A nanobody against a tetratricopeptide repeat protein

The surface our nanobody covers is mostly helical, with a patch of nonpolar and aromatic side chains beside a stretch carrying glutamates, a histidine and a tryptophan. It belongs to a tetratricopeptide repeat protein from Comamonadaceae. All structures and outcomes here are computed predictions, untested by experiment.

The target sequence is: MDPRAQKEAQLTEALNAYAEGQFDEAIVKLTPLADAPELPLTLQIKARKFMAFSHCAAGRPRPCRQQFELALEQDPTFQLTEAEKGHPVWGREFINARNAARSKRNTRKTS

The starting nanobody, numbered sequentially along its chain, is: DVQLVESGGGLVQPGGSLRLSCAASESISNFLNMAWYRQGPGEQRELVAVIYRGGATMYADSVKGRFTISRDNAKNMVYLLMSNLRPEDTAVYYCNRDFEEPWGQGTQVTVSS

Predicted structure:
């Protein structure tokens, strides 16, 4: 099987685990995908986003925020949809991650 | 495109109950999750409840213990049972799948004495 096709199939399996409420299993499956060079950036970011969603859904807001921060480092234009922003936990954690990412970039520019 | 149609809203007194319904144009077992949102006048839409395909649920703190989200895959329906309603629950309620747009028209819930 083509390496990209293999990684895309693994992403589908991870999203199914997320959909079944198996958030820790989803995170394990997503971890090798979030930086996988075989995947386009859009799918790497998707993997990272669902890692964040899984951490937040499992009651772990700090790891959730950390994944959003990593997504923003990979793609500074990364954004949640209006529906996603409305979530009381990961909506807040995304805002915190954007603030942290802006502060980090500004520090690098001034150094 | 998936169509989601909300119904069941109305005027209710504080302490009352309502059951909202969401009919989907395709099988809800195809979605990762289903959710209810609400939007008060001049406010952003906020998440109220989520039900995942596997049955796990999540609720906003403001509604825990009062609202119950459920699904019926055979009827292709998602429900929100609202109990002990308060004036601050007044909003347009929207059904959602997979945290994706677009939004439907929603159903108005008004809690007033």
């Amino acid at each position: 099987m083509d390496p990209r096709a293999q990684k895309e199939a693994q992403l589908t399996e991870a999203l199914n685990a997320y959909a079944e409420g198996q958030f820790d299993e989803a995170i394990v499956k997503l971890t090798p995908l979030a930086d996988a060079p075989e995947l386009p950036l859009t799918l790497q970011i998707k993997a990272r986003k669902f890692m964040a969603f899984s951490h937040c859904a499992a009651g772990r807001p700090r790891p959730c925020r950390q994944q959003f921060e990593l997504a923003l480092e990979q793609d500074p234009t990364f954004q949640l949809t209006e529906a996603e922003k409305g979530h009381p936990v990961w909506g807040r954690e995304f805002i915190n991650a954007r603030n942290a990412a802006r502060s980090k970039r500004n520090t690098r520019k001034t150094s | 495109d998936v169509q989601l149609v909300e119904s069941g809203g109305g005027l209710v007194q504080p302490g009352g109950s309502l059951r909202l319904s969401c009919a989907a144009s395709e099988s809800i077992s195809n979605f990762l999750n289903m959710a209810w949102y609400r939007q008060g006048p001049g406010e952003q839409r906020e998440l109220v409840a989520v039900i995942y395909r596997g049955g796990a649920t999540m609720y906003a703190d403001s509604v825990k213990g009062r609202f119950t989200i459920s699904r019926d895959n055979a009827k292709n329906m998602v429900y929100l049972l609202m109990s002990n309603l308060r004036p601050e629950d007044t909003a347009v309620y929207y059904c959602n799948r997979d945290f994706e747009e677009p939004w439907g028209q929603g159903t108005q819930v008004t809690v007033s004495s």

Each variant edits the nanobody's best sequence so far, the parent sequence, and is compared with it.

We begin with Leu32 to Phe in CDR1 and Tyr52 to Ser in CDR2. Leu32 rests against target Leu15, Tyr18, Ala19 and Phe50, and Tyr52 against target Tyr18 and Phe23. The pair is expected to reduce affinity greatly. No reliable binding arrangement emerges; crowding at one position or lost aromatic packing at the other could be responsible.

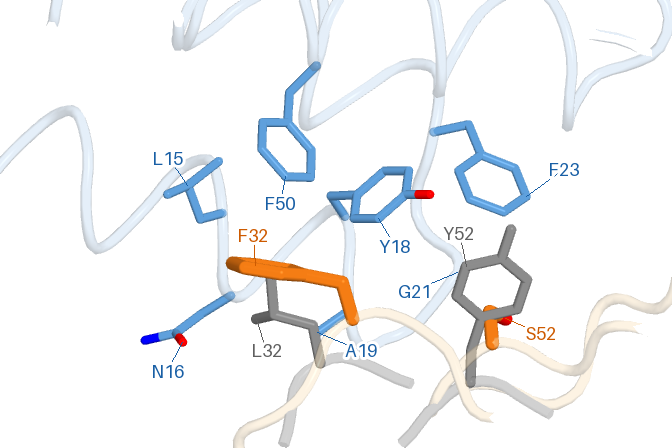
Leu32 to Phe and Tyr52 to Ser near target Tyr18, Phe23 and Phe50, with old side chains gray, new ones orange and target residues blue. The close-ups each come from a single predicted structure, whose polar contacts are dashed; the text goes by what most predictions agree on, which may be fewer bonds.

Next is Gly54 to Ile in CDR2, where glycine makes a backbone-to-backbone hydrogen bond with target Ala19. Expected affinity falls. The binder cannot be placed with confidence, perhaps because this turn accommodates a branched side chain poorly.

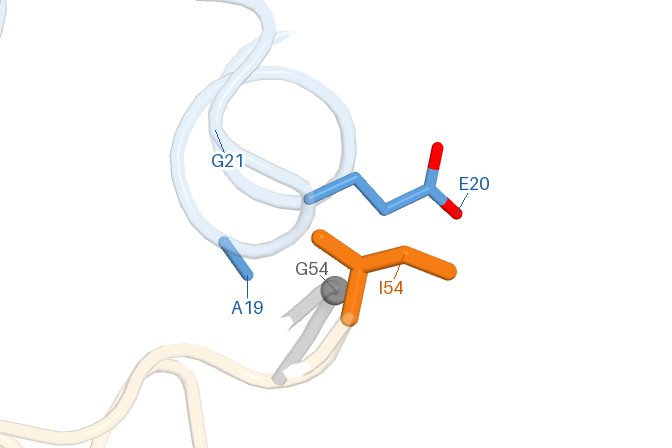
Gly54 to Ile beside target Ala19, Glu20 and Gly21.

Now we pair Arg53 to Thr in CDR2 with Asn96 to Val in CDR3. Arg53 hydrogen-bonds to target Asn16, forms a salt bridge with Glu20, and meets Ala19 through packing and a backbone bond; Asn96 only grazes target Ala83. This variant is expected to reduce affinity. Its placement is uncertain, and losing arginine's contacts is one plausible cause.

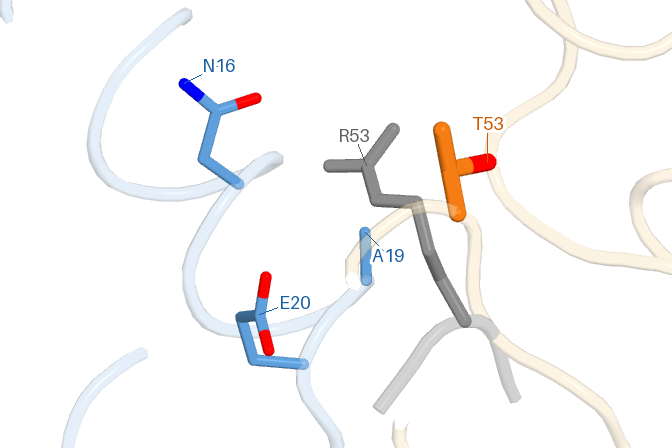
Arg53 to Thr with target Asn16, Ala19 and Glu20.

Gly54 to Ser comes with Met58 to Phe, both in CDR2, where the old residues touch target Ala19 and His87 respectively. Expected affinity is about unchanged. Ser54 keeps the backbone bond and meets target Glu20, while Phe58 lies against target Pro88. Binder Trp103 gains contact with target Glu82, but binder Arg53 loses its salt bridge, so gains and losses may cancel.

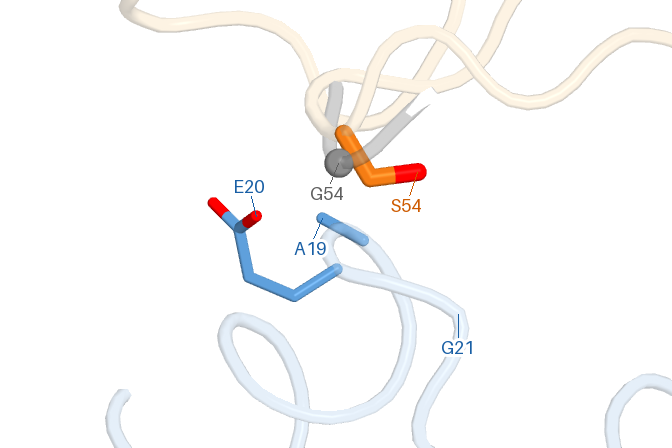
Gly54 to Ser beside target Ala19, Glu20 and Gly21.

What about Gly54 to Ser alone, at that backbone bond to target Ala19? It is expected to reduce affinity, and no dependable complex appears. This suggests that Phe58 was offsetting a cost of serine.

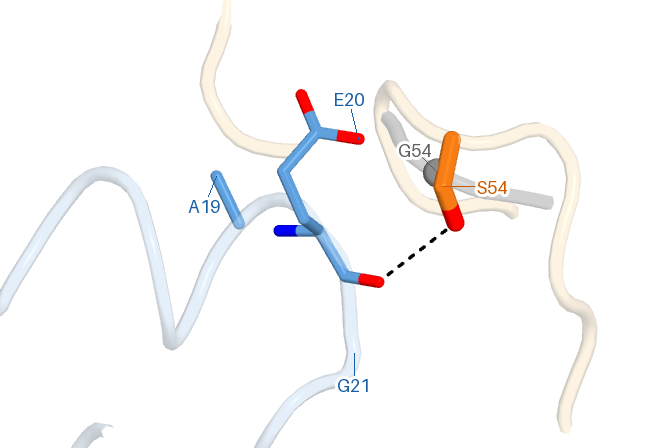
Gly54 to Ser with target Ala19 through Gly21.

Take Arg53 to Lys with Phe99 to Tyr. Arg53 engages target Asn16, Ala19 and Glu20; Phe99, in CDR3, lies against target Glu84 and Trp90 and bonds through its backbone to Thr81. Together they are expected to reduce affinity. Tyr99 keeps those contacts, but Lys53 retains only Ala19, and binder Glu101 loses its hydrogen bond to target Glu82. The missing polar contacts may explain the decline.

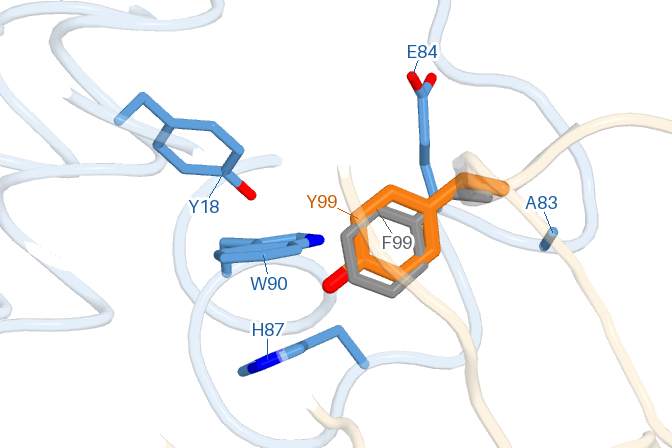
Phe99 to Tyr among target Tyr18, Glu84 and Trp90.

Arg53 to Trp and Gly54 to Tyr replace both residues that bond to the backbone of target Ala19. A large reduction in affinity is expected. There is no trustworthy placement, possibly because two big rings overcrowd the turn.

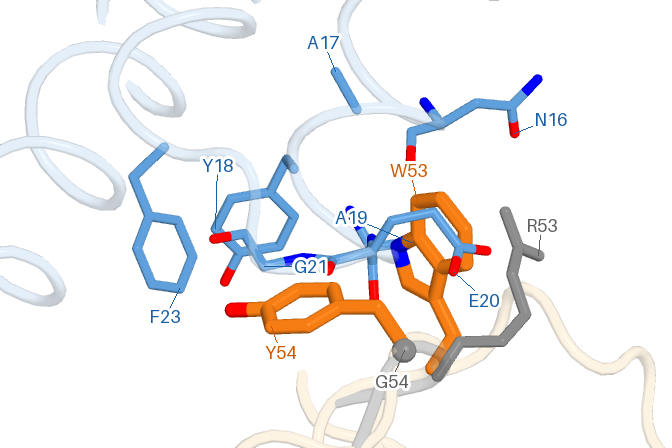
Arg53 to Trp and Gly54 to Tyr, laid onto the parent's pose, near target Asn16, Ala19 and Glu20.

Next come Ser29 to Leu in CDR1 and Ala56 to Ile in CDR2. Ser29 has no lasting target contact, and Ala56 just brushes target Gly21. These edits are expected to enhance affinity, and both enter the parent sequence. Ile56 reaches target Gly21 and Phe23 while Leu29 stays unengaged, so added nonpolar packing is a likely reason, though neither edit is tested alone.

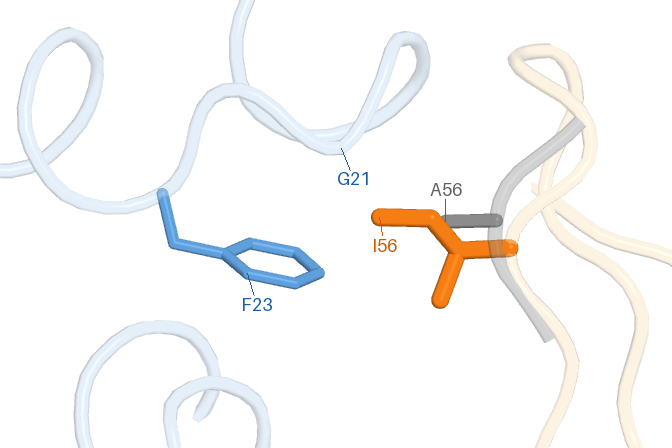
Ala56 to Ile beside target Gly21 and Phe23.

Arg53 to Thr now appears alone, at the contacts with target Asn16, Ala19 and Glu20. We expect it to reduce affinity. Threonine keeps only the backbone bond to Ala19, presumably lacking the reach and charge for the rest.

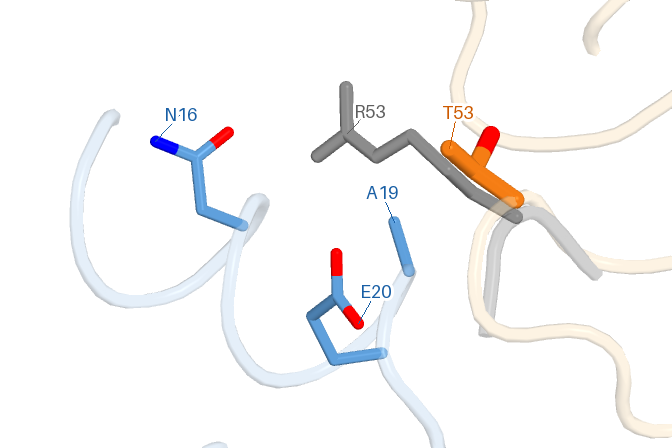
Arg53 to Thr facing target Asn16, Ala19 and Glu20.

Phe99 to Glu replaces the ring lying against target Glu84 and Trp90. Expected affinity drops sharply. The complex is uncertain, but exchanging aromatic packing for a negative charge beside Glu84 is probably costly.

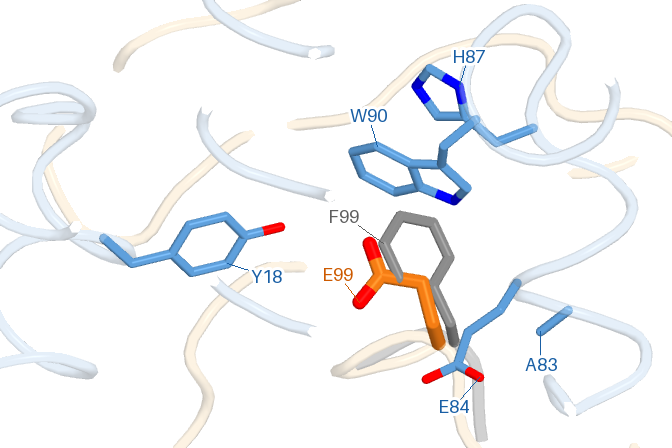
Phe99 to Glu among target Glu84, His87 and Trp90.

Consider Met58 to Gln with Glu100 to Lys in CDR3. Met58 leans on target His87, and Glu100 skims target Ala83. The combination is expected to enhance affinity and is carried forward. Gln58 hydrogen-bonds to the backbone of target Ala57, although binder Arg53 loses its salt bridge. Lys100 still only skims Ala83. The new bond may help, as may positive charge near an acidic stretch.

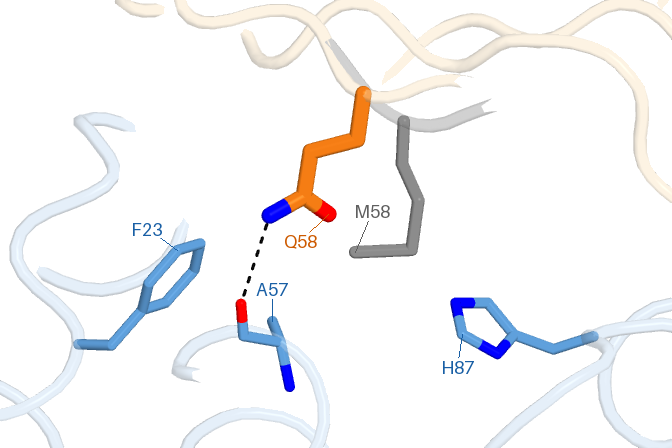
Met58 to Gln with target Phe23, Ala57 and His87.

Asn33 to Trp in CDR1 accompanies Arg53 to Ser. Asn33 lightly touches target Tyr18, while Arg53 holds target Asn16 and Ala19. This is expected to reduce affinity substantially. Without a reliable structure, we can only suspect added bulk, lost arginine contacts, or both.

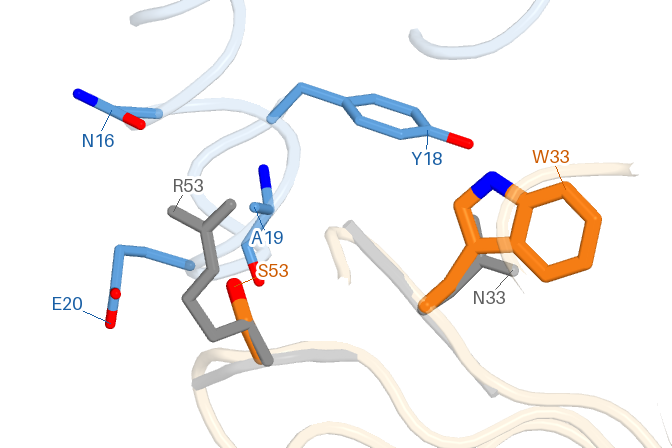
Arg53 to Ser and Asn33 to Trp, laid onto the parent's pose, near target Asn16, Tyr18 and Ala19.

Asn33 to Ala changes that same marginal contact with target Tyr18. The edit is expected to enhance affinity and joins the parent sequence. Ala33 has no persistent partner on the target, so the contacts do not explain the gain.

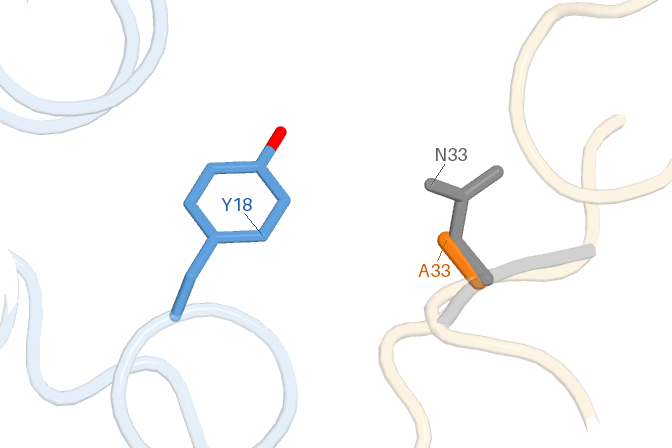
Asn33 to Ala near target Tyr18.

Now for Gly54 to Tyr with Ile56 to Ser. Gly54 bonds to target Ala19, and Ile56, in this parent, only brushes target Glu20 and Gly21. Affinity is expected to fall steeply. The binder finds no convincing placement, again consistent with a turn that prefers glycine, though Ser56 may contribute.

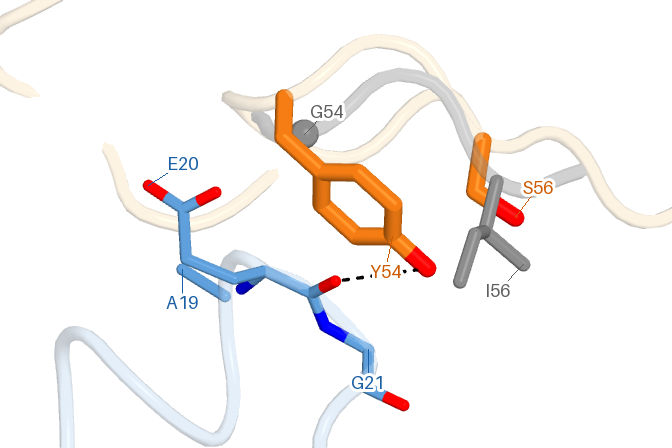
Gly54 to Tyr and Ile56 to Ser beside target Ala19, Glu20 and Gly21.

Ile56 to Lys and Phe99 to Leu alter the light touch on target Glu20 and Gly21 and the packing against target Glu84 and Trp90. They are expected to reduce affinity greatly. Lys56 meets target Gly21 and Phe23, Leu99 keeps phenylalanine's partners, and binder Tyr37 loses contact with target Gly86. These changes hardly explain so large a drop.

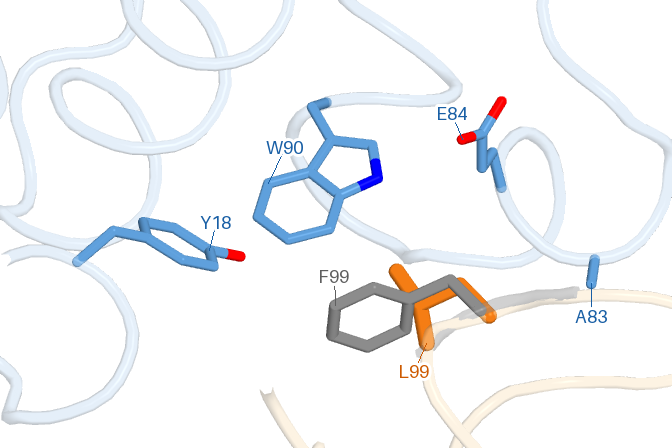
Phe99 to Leu among target Tyr18, Glu84 and Trp90.

At the same positions, starting from the same contacts, we try Ile56 to Leu and Phe99 to Trp. Expected affinity holds roughly steady, and the parent sequence stays. Leu56 touches target Phe23, while Trp99 keeps the old contacts and adds a hydrogen bond to target Tyr18. A larger aromatic seems tolerated, at least in this pairing.

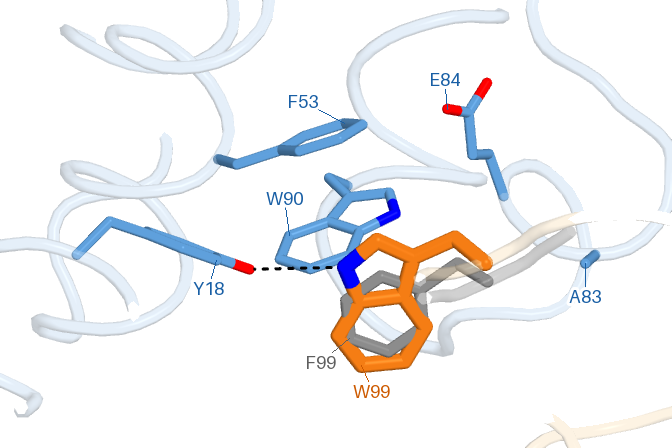
Phe99 to Trp with target Tyr18, Glu84 and Trp90.

Glu101 to Gly, in CDR3, removes a hydrogen bond to the backbone of target Glu82, along with a negative charge close to that residue's own. Little change in affinity is expected, and the edit is not kept. Gly101 makes no stable contact, and binder Phe99 loses its packing against target Glu84. Relief of repulsion may balance these losses.

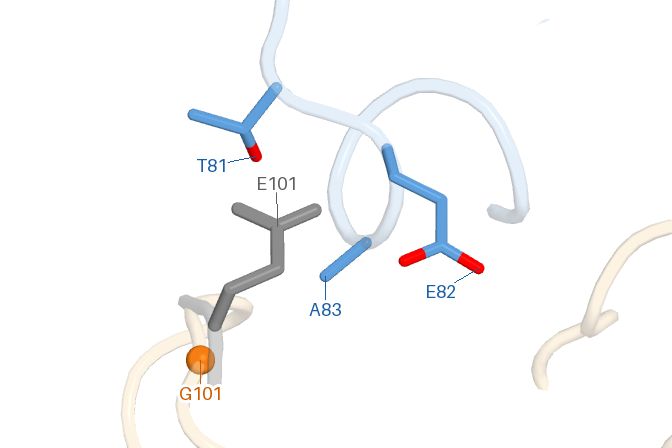
Glu101 to Gly beside target Thr81, Glu82 and Ala83.

Gln58 to Asn comes with Lys100 to Glu. Gln58 bonds to target Ala57, and Lys100 grazes target Ala83. We expect the pair to reduce affinity markedly. Asn58 has no steady contact and binder Glu101 loses its bond to target Glu82, though binder Ile56 gains target Phe23. Asparagine may be too short, and the restored negative charge may also hurt.

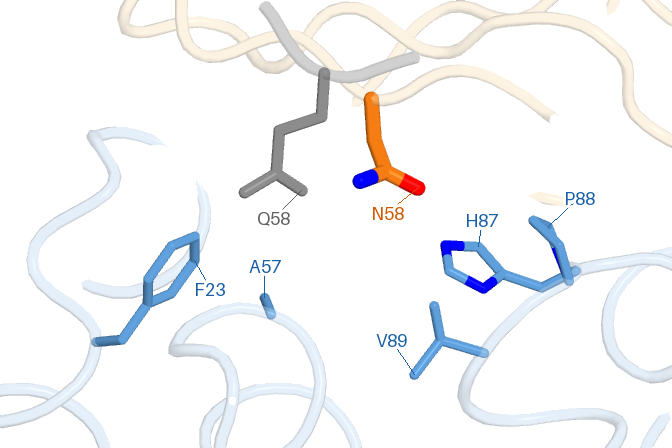
Gln58 to Asn near target Phe23, Ala57 and His87.

Phe99 to Leu, by itself, replaces the ring against target Glu84 and Trp90. It is expected to reduce affinity by a wide margin. Leu99 still touches both but loses the backbone bond to target Thr81, and binder Leu47 parts from target Pro88. Both leucine variants fare poorly, suggesting that a flat aromatic face matters here.

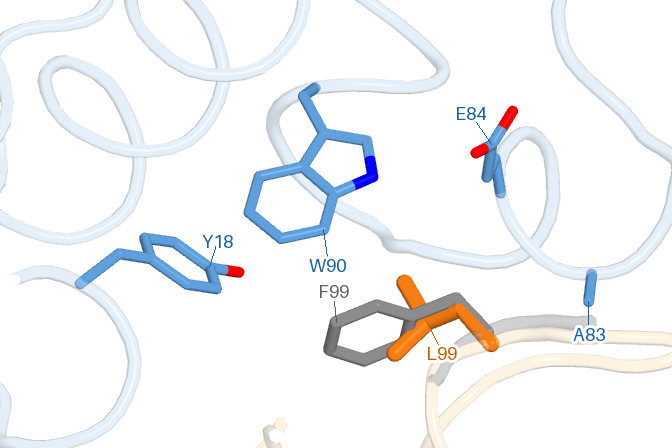
Phe99 to Leu beside target Ala83, Glu84 and Trp90.

The best design overall carries Ser29 to Leu, Asn33 to Ala, Ala56 to Ile, Met58 to Gln and Glu100 to Lys. Its interface is confidently predicted, and its expected affinity is far above that of the starting nanobody.

Its sequence is: DVQLVESGGGLVQPGGSLRLSCAASESILNFLAMAWYRQGPGEQRELVAVIYRGGITQYADSVKGRFTISRDNAKNMVYLLMSNLRPEDTAVYYCNRDFKEPWGQGTQVTVSS

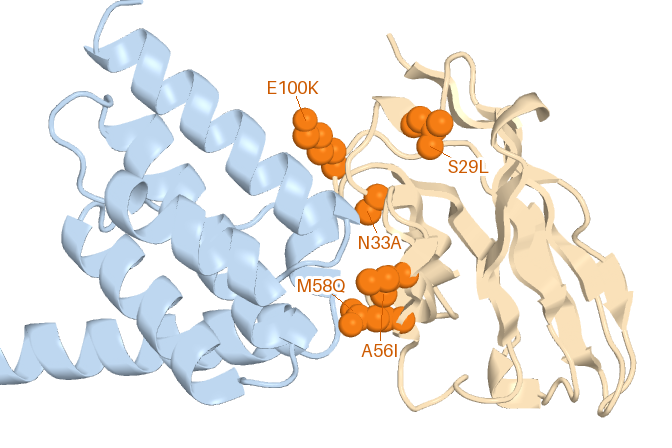
The final complex, with the target pale blue, the binder pale orange and side chains that differ from the start as orange spheres.

So what does this target want? The predictions favor an aromatic at binder position 99 against target Glu84 and Trp90, arginine at 53 reaching target Asn16, and glycine at 54 beside target Ala19. Binder Leu32 and Tyr52 cover the nonpolar patch. The unedited framework contributes too: binder Tyr37, Leu47 and Trp103 line the target from Glu82 to Pro88, and binder Arg45 forms a salt bridge with target Glu82.

The predictions also favor alanine at binder position 33 and, on evidence from paired edits, a sizeable nonpolar residue at 56, glutamine at 58 to reach the backbone of target Ala57, and lysine over glutamate at 100. They argue against bulk at 54, short side chains at 53, and leucine or glutamate at 99.